Mutational analysis of a nanobody designed against a pyridoxal phosphate-dependent aminotransferase

The starting design was a nanobody (VHH) modelled with its three complementarity-determining regions (CDRs) against a class I/II-fold pyridoxal phosphate-dependent aminotransferase from Enterobacteriaceae. The target sequence may represent a single domain of the enzyme.

Target sequence: MQQCPLVSAQRDMMSAQLTALGFRVAPSCANFLFFDCGQPAAELAQRLLCDGVIIKPWREKGYEHWIRVSVGNEQDNQQFIRSLKRILAEDAA

Starting nanobody: QVQLVETGGGLVQPGGSLRLSCTASGFKFSKAQMTWYRQAPGKQRELVAVIFPYGGSTNYTDSVRGRFTISRDNTKNMVYLQMNSLKPEDTAVYYCNVPYSDSWGQGTQVTVSS

The two are predicted to dock like this:
């Protein structure tokens, strides 16, 4: 990954939004982001799926809180962020 | 209604330590991600540290990593920030909150000056 900064505006925006929520986001030059969501990823993935948002929970030991999310168009990316925020708020309500 | 009360701030010399406390109510504390923010004069409020509800995993902004420790006590609905090796750059009003709430406490002032 020579000169592969975050060239996608959508990837950069999603990374910033996840960071603002406090998540640890791994550096990425790809069309996906990998982040620590701070809770069991498989369970969060199921709840996101109920909103029609598909992500890949990581199941390897030490990474059970990690999620891979594809960077799509603006509408899909914002739906992911909205659904994630809603789920977190509902848990605290 | 979400209510946050921050305490423990004060004036301290560089290299000193302080422990901030946050009492929270009006939501399911044990299910919530809790965050400390700070705001220096003339700057935007910034995230300092976060503690997640499951397993107690934490994350920190780079400038405080290794010096600050966030912790929580779910039985008392309290969040703490242990601040060691304080620097003048840490001077700010410190707030705790849930990232998805618009309700803020008054904050607690931390001043690091020689």
């Amino acid at each position: 990954m020579q000169q592969c900064p975050l060239v996608s505006a959508q990837r950069d925006m999603m990374s910033a939004q996840l960071t603002a929520l406090g998540f640890r986001v791994a550096p990425s030059c790809a069309n996906f982001l990998f982040f620590d969501c701070g809770q069991p990823a498989a369970e969060l993935a199921q709840r996101l799926l109920c909103d029609g948002v598909i992500i890949k929970p990581w199941r390897e030991k030490g990474y059970e809180h990690w999620i891979r999310v594809s960077v799509g168009n603006e509408q899909d990316n914002q739906q992911f962020i909205r659904s994630l925020k809603r789920i977190l708020a509902e848990d605290a309500a | 209604q979400v209510q946050l009360v921050e305490t423990g701030g004060g004036l301290v010399q560089p290299g000193g330590s302080l422990r901030l406390s946050c009492t929270a109510s009006g939501f399911k504390f044990s299910k919530a991600q809790m965050t400390w923010y700070r705001q220096a004069p003339g700057k935007q409020r910034e995230l300092v540290a976060v503690i997640f509800p499951y397993g107690g995993s934490t994350n920190y902004t780079d400038s405080v990593r290794g010096r600050f420790t966030i912790s929580r006590d779910n039985t008392k609905n309290m969040v703490y920030l242990q601040m060691n090796s304080l620097k003048p750059e840490d001077t700010a009003v410190y707030y705790c909150n849930v990232p998805y709430s618009d309700s803020w406490g008054q904050g607690t002032q931390v001043t690091v000056s020689s």

Residues are numbered sequentially along each chain, without an antibody numbering scheme. In CDR1, Lys28 lay against Ala92 and Ala93 at the target's C-terminal end, with a main-chain hydrogen bond to Ala92, and Gln33 hydrogen-bonded to the backbone of target Leu21. In CDR2, Val50 rested on target Gly22, Phe52 on Phe23 and Gly38, and Tyr54 on Gln39 and Pro40, while Asn59 bonded to the backbone of target Gly22 and leaned against Arg24. From CDR3, Tyr100 covered Leu88 and Ala89 of a target helix.

All structures and binding effects described here were computed, and experiments would be needed to confirm them. Each candidate carried one or more nanobody mutations and was compared with the template, the best design up to that point.

1. Y54H left predicted binding essentially unchanged. The CDR2 histidine lay against target Gln39 and Pro40 just as the tyrosine had, suggesting that either ring could serve at this loop. The starting design remained the template.

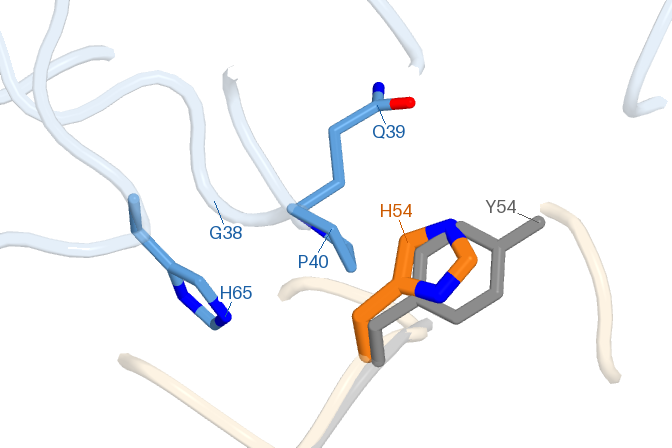
Y54H beside target Gly38, Gln39, Pro40 and His65, with the old side chain in gray, the new one in orange and target residues in blue. In every panel, a dashed line is a polar contact in that particular model; the text counts only contacts that most of the models share.

2. F52S produced a far poorer predicted binder. The phenylalanine had packed against target Phe23 and Gly38, whereas the serine candidate could not be placed reliably on the target. A glycine leaves its backbone open to a flat ring, and a small, polar serine probably could not replace that coverage.

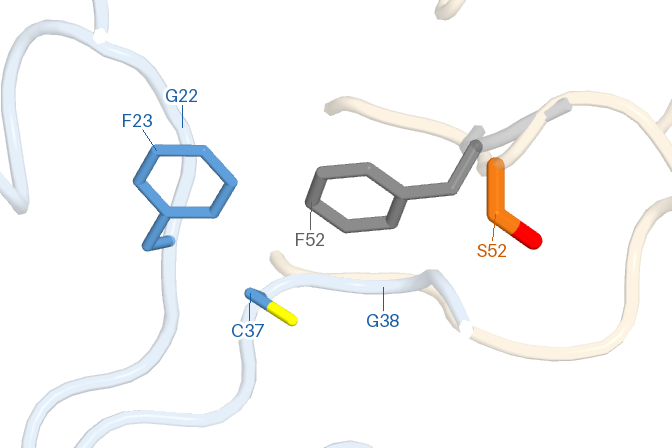
F52S with target Gly22, Phe23, Cys37 and Gly38.

3. With Y100D, the nanobody was a much poorer predicted binder. The CDR3 tyrosine had covered target Leu88 and Ala89, and no dependable binding orientation emerged with aspartate. A short, charged side chain is costly to remove from water and presumably offered little to this nonpolar stretch of helix.

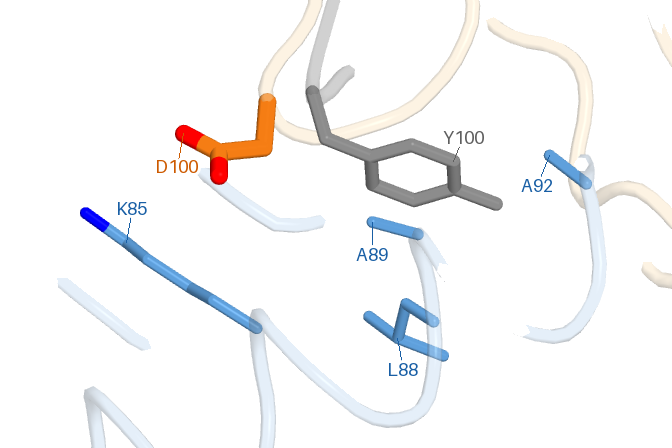
Y100D with target Lys85, Leu88, Ala89 and Ala92.

4. Together, K28R, Y54H and Y100L gave a better predicted binder, which became the template. Arg28 kept the lysine's main-chain bond to target Ala92 and added hydrogen bonds to the backbone of Glu90, Asp91 and Ala93. Arginine's guanidinium group is well suited to the carbonyls left exposed where a helix ends. His54 still lay on target Gln39 and Pro40, while Leu100 packed against Lys85 in place of the tyrosine's partners, Leu88 and Ala89. Nanobody Ser57 also acquired a hydrogen bond to target His65. This candidate alone could not show how the gain was divided among the mutations.

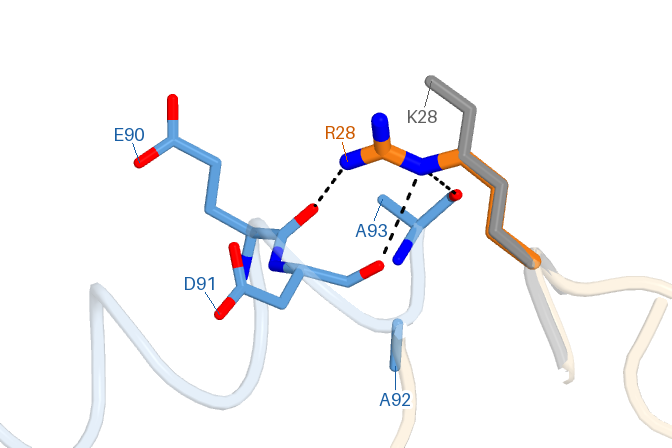
K28R with target Glu90, Asp91, Ala92 and Ala93.

5. F52S, now made in the new template, again yielded a far poorer predicted binder. The ring's packing on target Phe23 and Gly38 gave way to an uncertain placement of the whole nanobody. The mutations adopted elsewhere evidently did not make up for its removal.

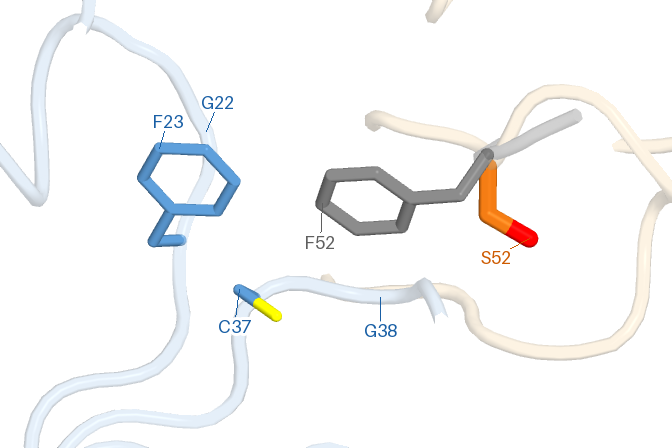
F52S in the updated template, with target Gly22, Phe23, Cys37 and Gly38.

6. The N59H candidate was a much poorer predicted binder. In the template, this CDR2 asparagine hydrogen-bonded to the backbone of target Gly22 and Phe23 and rested against Arg24, but histidine gave no trustworthy model of the complex. Although histidine can also form hydrogen bonds, its bulkier ring may not have matched the spacing that the compact amide satisfied.

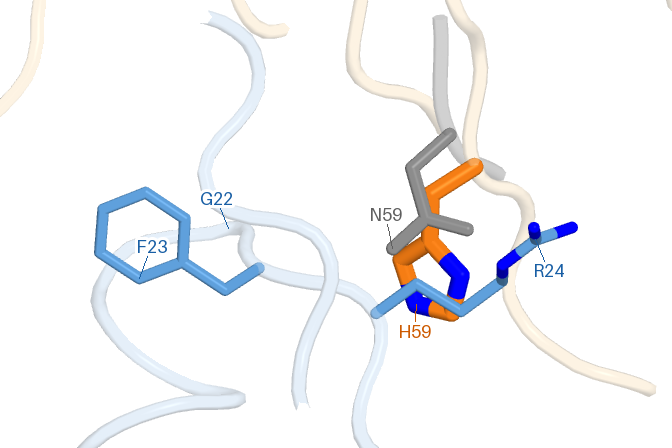
N59H with target Gly22, Phe23 and Arg24.

7. S57G made a better predicted binder and was carried forward. The CDR2 serine's hydrogen bond to target His65 disappeared, and the glycine made no persistent contact in its place, so the contacts did not explain the gain. One possibility is that glycine, which tolerates backbone angles unfavorable to other residues, eased the conformation of the loop.

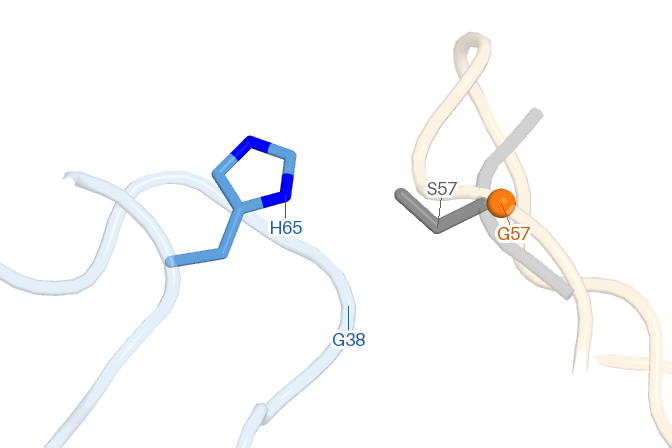
S57G with target Gly38 and His65.

8. F52L resulted in a far poorer predicted binder. With leucine replacing the ring on target Phe23 and Gly38, the nanobody had no well-defined position. Because leucine is also nonpolar, the result suggested that this site depended on the size and flat shape of phenylalanine as well as its hydrophobicity.

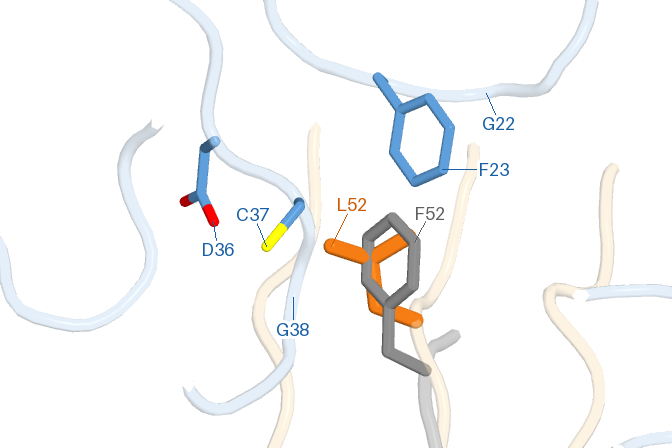
F52L with target Gly22, Phe23, Asp36, Cys37 and Gly38.

9. The F52Y candidate was a far poorer predicted binder. Tyrosine preserved the packing on target Phe23 and Gly38 and added hydrogen bonds to the backbone of Gly22 and Phe23. Elsewhere, nanobody Phe27, Leu47 and Pro99 came against target Ala92, Ala20 and Leu88, respectively, while Leu100 lost its contact with target Lys85. These contacts did not readily account for so large a decline. The added hydroxyl may have been costly to bury, or may have shifted the nanobody into a less favorable fit.

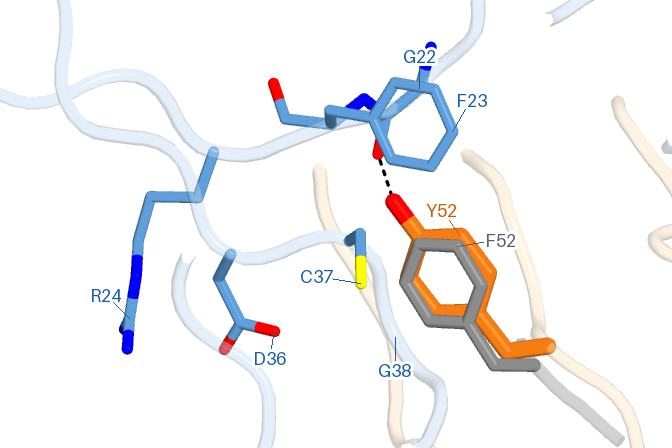
F52Y with target Gly22, Phe23, Arg24, Asp36, Cys37 and Gly38.

10. V50H led to a much poorer predicted binder. The CDR2 valine had sat directly on target Gly22, and the histidine candidate could not be positioned with confidence. So close an approach to the target backbone probably left little room for a larger, more polar side chain.

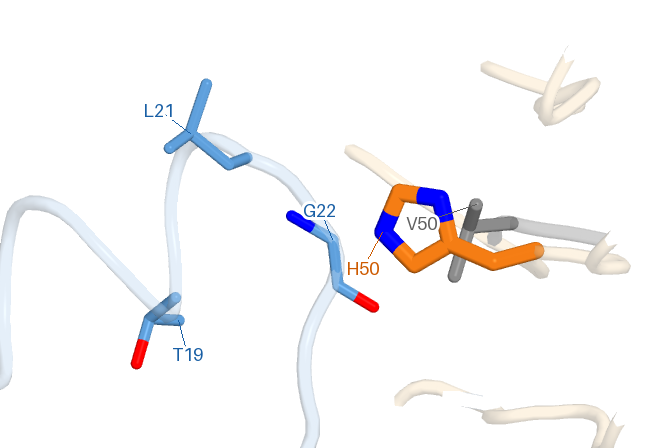
V50H with target Thr19, Leu21 and Gly22.

11. Combining R28I, Q33L and F52Q gave a far poorer predicted binder. In the template, Arg28 had bonded to the target's C-terminal backbone, Gln33 had bonded to the backbone of target Leu21, and Phe52 had covered target Phe23 and Gly38. The candidate replaced hydrogen-bonding side chains with hydrocarbon and the ring with a polar amide, and it had no reliable binding orientation. Any of these changes could have contributed.

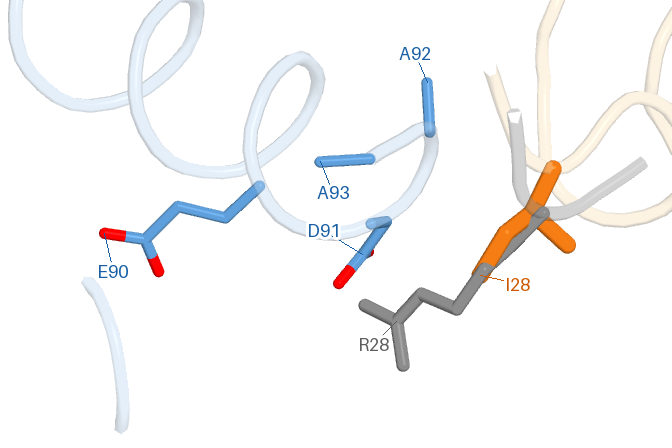
R28I with target Glu90, Asp91, Ala92 and Ala93.

12. R28L on its own made the nanobody a much poorer predicted binder. Where arginine had hydrogen-bonded along the target backbone from Glu90 to Ala93, leucine only grazed Asp91, Ala92 and Ala93. Its shorter side chain has neither a charge nor hydrogen-bond donors, which probably left it unable to hold the end of the helix.

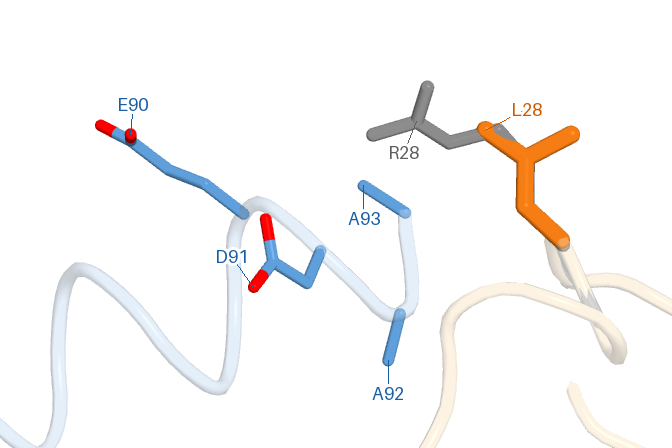
R28L with target Glu90, Asp91, Ala92 and Ala93.

13. L100D gave a poorer predicted binder. Leucine had packed against target Lys85, but aspartate scarcely reached it, and a new contact between nanobody Pro99 and target Leu88 did not compensate. No salt bridge appeared despite the opposite charges. As with Y100D, the result suggested that nonpolar packing was more useful here than a negative charge.

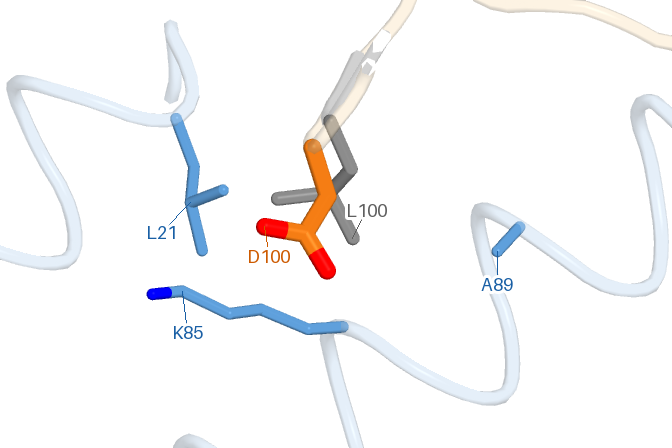
L100D with target Leu21, Lys85 and Ala89.

14. R28K, H54Y and L100Y, which restored the starting residues at these positions, produced a far poorer predicted binder. Lys28 kept the main-chain bond to target Ala92 and the packing on Ala93, but lacked arginine's bonds to the backbone of Glu90, Asp91 and Ala93. Neither histidine nor tyrosine at position 54 held a stable contact in this background. Tyr100 left target Lys85 for Leu88 and Ala89 and hydrogen-bonded to the Leu88 backbone, which was not enough to offset the combined loss.

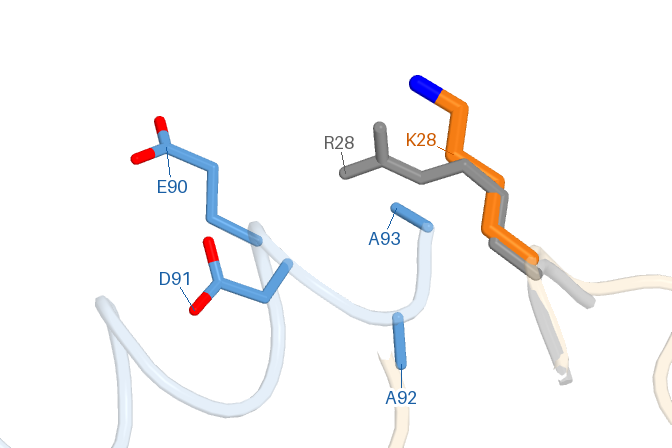
R28K, one of the combined mutations, with target Glu90, Asp91, Ala92 and Ala93.

15. Made alone, R28K yielded a poorer predicted binder. Lysine again retained the contacts with target Ala92 and Ala93 while giving up arginine's additional backbone bonds. Since the charge was conserved, arginine's advantage probably lay in its broad array of hydrogen-bond donors. The decline was smaller than for the preceding candidate, implying that H54Y, L100Y or both had added to that loss.

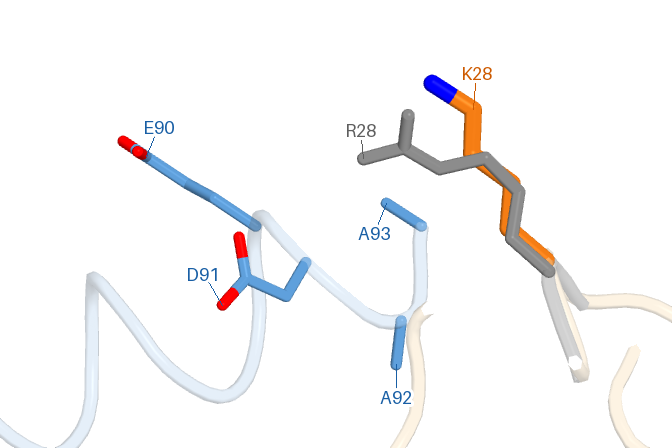
R28K alone, with target Glu90, Asp91, Ala92 and Ala93.

16. The P53G candidate was a better predicted binder and replaced the template. The CDR2 proline had only brushed target Gly38, and glycine made no lasting contact. The changes appeared instead in CDR1, where Phe27 came to rest on target Ala92, Lys31 packed against Asp91, and Arg28 shifted its packing from Ala93 to Asp91. Removing a rigid proline next to Phe52 may have let the nanobody settle more closely against the end of the target helix.

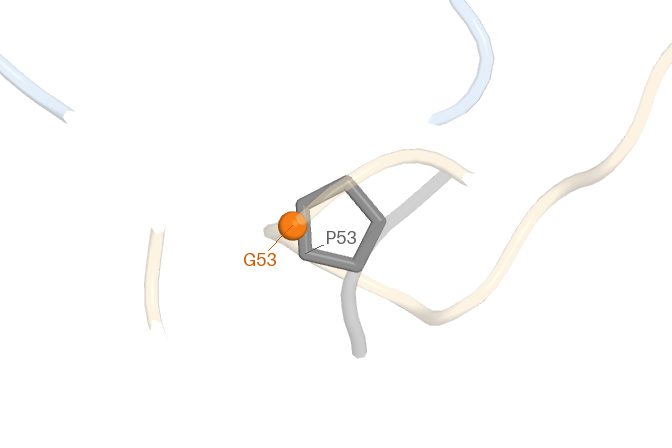
P53G, with no target residue near enough to be drawn.

17. With Q33F, the nanobody became a far poorer predicted binder. The glutamine had hydrogen-bonded to the backbone of target Leu21, and the phenylalanine candidate found no convincing placement. The ring could not supply that bond and may also have been too bulky for the site, despite the nonpolar target residues nearby.

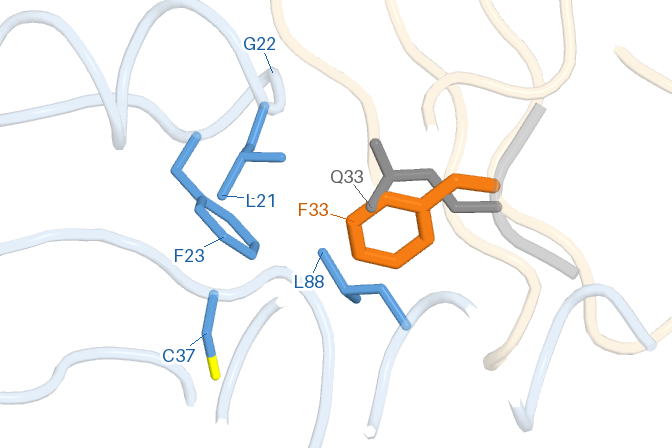
Q33F with target Leu21, Gly22, Phe23, Cys37 and Leu88.

18. The combination of F27I, G57N and N59P was a much poorer predicted binder. In the template, Phe27 packed on target Ala92, Gly57 by now formed a main-chain hydrogen bond with target Gly38, and Asn59 bonded to target Gly22 and rested on Arg24. The candidate's position on the target was unresolved. Proline cannot donate a hydrogen bond, and replacing glycine may have constrained the loop, but the individual effects could not be separated.

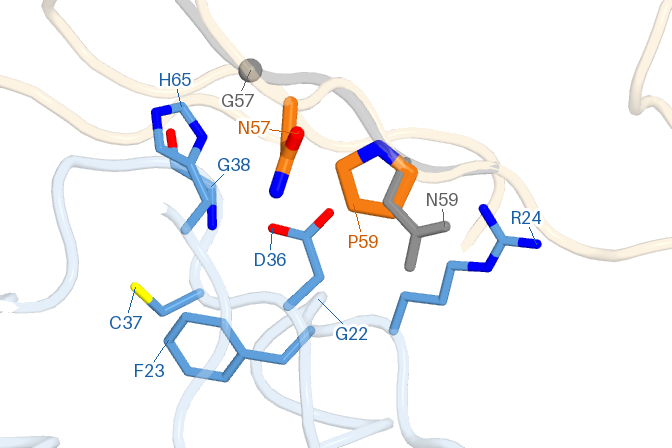
N59P and G57N, with the candidate superimposed on the template's pose, beside target Gly22, Phe23, Arg24, Asp36, Cys37, Gly38 and His65.

19. P99V gave a better predicted binder and was retained. Valine packed on target Leu88 as the CDR3 proline had, and neighboring Leu100 gained a contact with target Leu21. Releasing the proline's backbone constraint while keeping a compact nonpolar side chain may have allowed the loop to reach more of this hydrophobic surface.

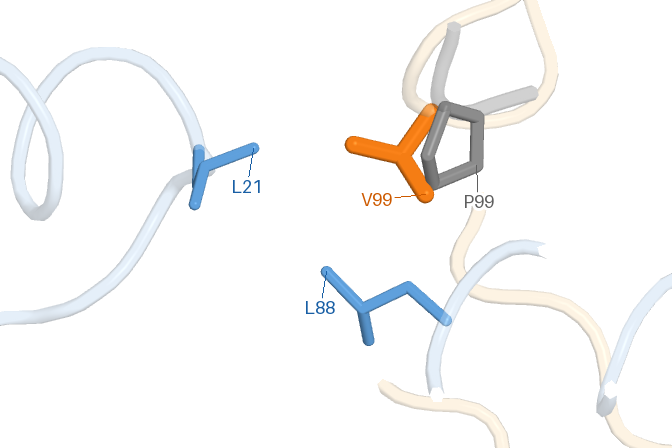
P99V with target Leu21 and Leu88.

This last candidate was the best design overall. It carried K28R, P53G, Y54H, S57G, P99V and Y100L, and was a far better predicted binder than the starting nanobody, with a confidently modelled interface.

Final nanobody: QVQLVETGGGLVQPGGSLRLSCTASGFRFSKAQMTWYRQAPGKQRELVAVIFGHGGGTNYTDSVRGRFTISRDNTKNMVYLQMNSLKPEDTAVYYCNVVLSDSWGQGTQVTVSS

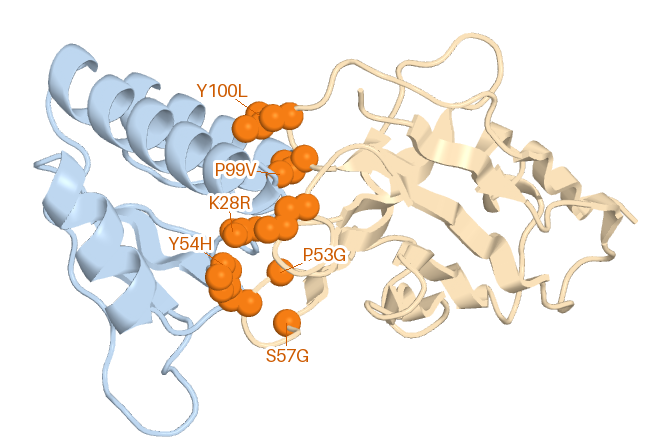
The final complex, with the target in pale blue, the nanobody in pale orange and the side chains that differ from the start as orange spheres.

Taken together, the predictions favored a binder that engaged the target's exposed backbone with closely fitting side chains. Along the target surface from Leu21 to Arg24 and the adjacent Cys37 and Gly38, they favored phenylalanine at nanobody position 52, a compact valine at 50, and the hydrogen-bonding amides of Gln33 and Asn59. At the target's C-terminal end, they preferred arginine at position 28 to lysine, and much more strongly to leucine. In the final model, this arginine bonded to the backbone of target Asp91 and Ala92, flanked by nanobody Phe27, Lys31 and Ala32. If the full enzyme continues beyond the sequence modelled, that site could look different.

The predictions also favored the aliphatic Val99 and Leu100 against target Leu21, Lys85 and Leu88, and glycines at 53 and 57, probably for the freedom they gave CDR2. Position 54 accepted either ring in the starting design, although histidine ultimately packed on target Gln39 and hydrogen-bonded to Asp91. Nanobody framework residue Arg65 remained close to the like-charged target Arg24, a possible repulsion that was not tested. The changes to avoid, on these predictions, were replacing Phe52, even with tyrosine, introducing rings at 33, 50 or 59, removing the hydrogen-bond donors at 28, and placing a negative charge at 100.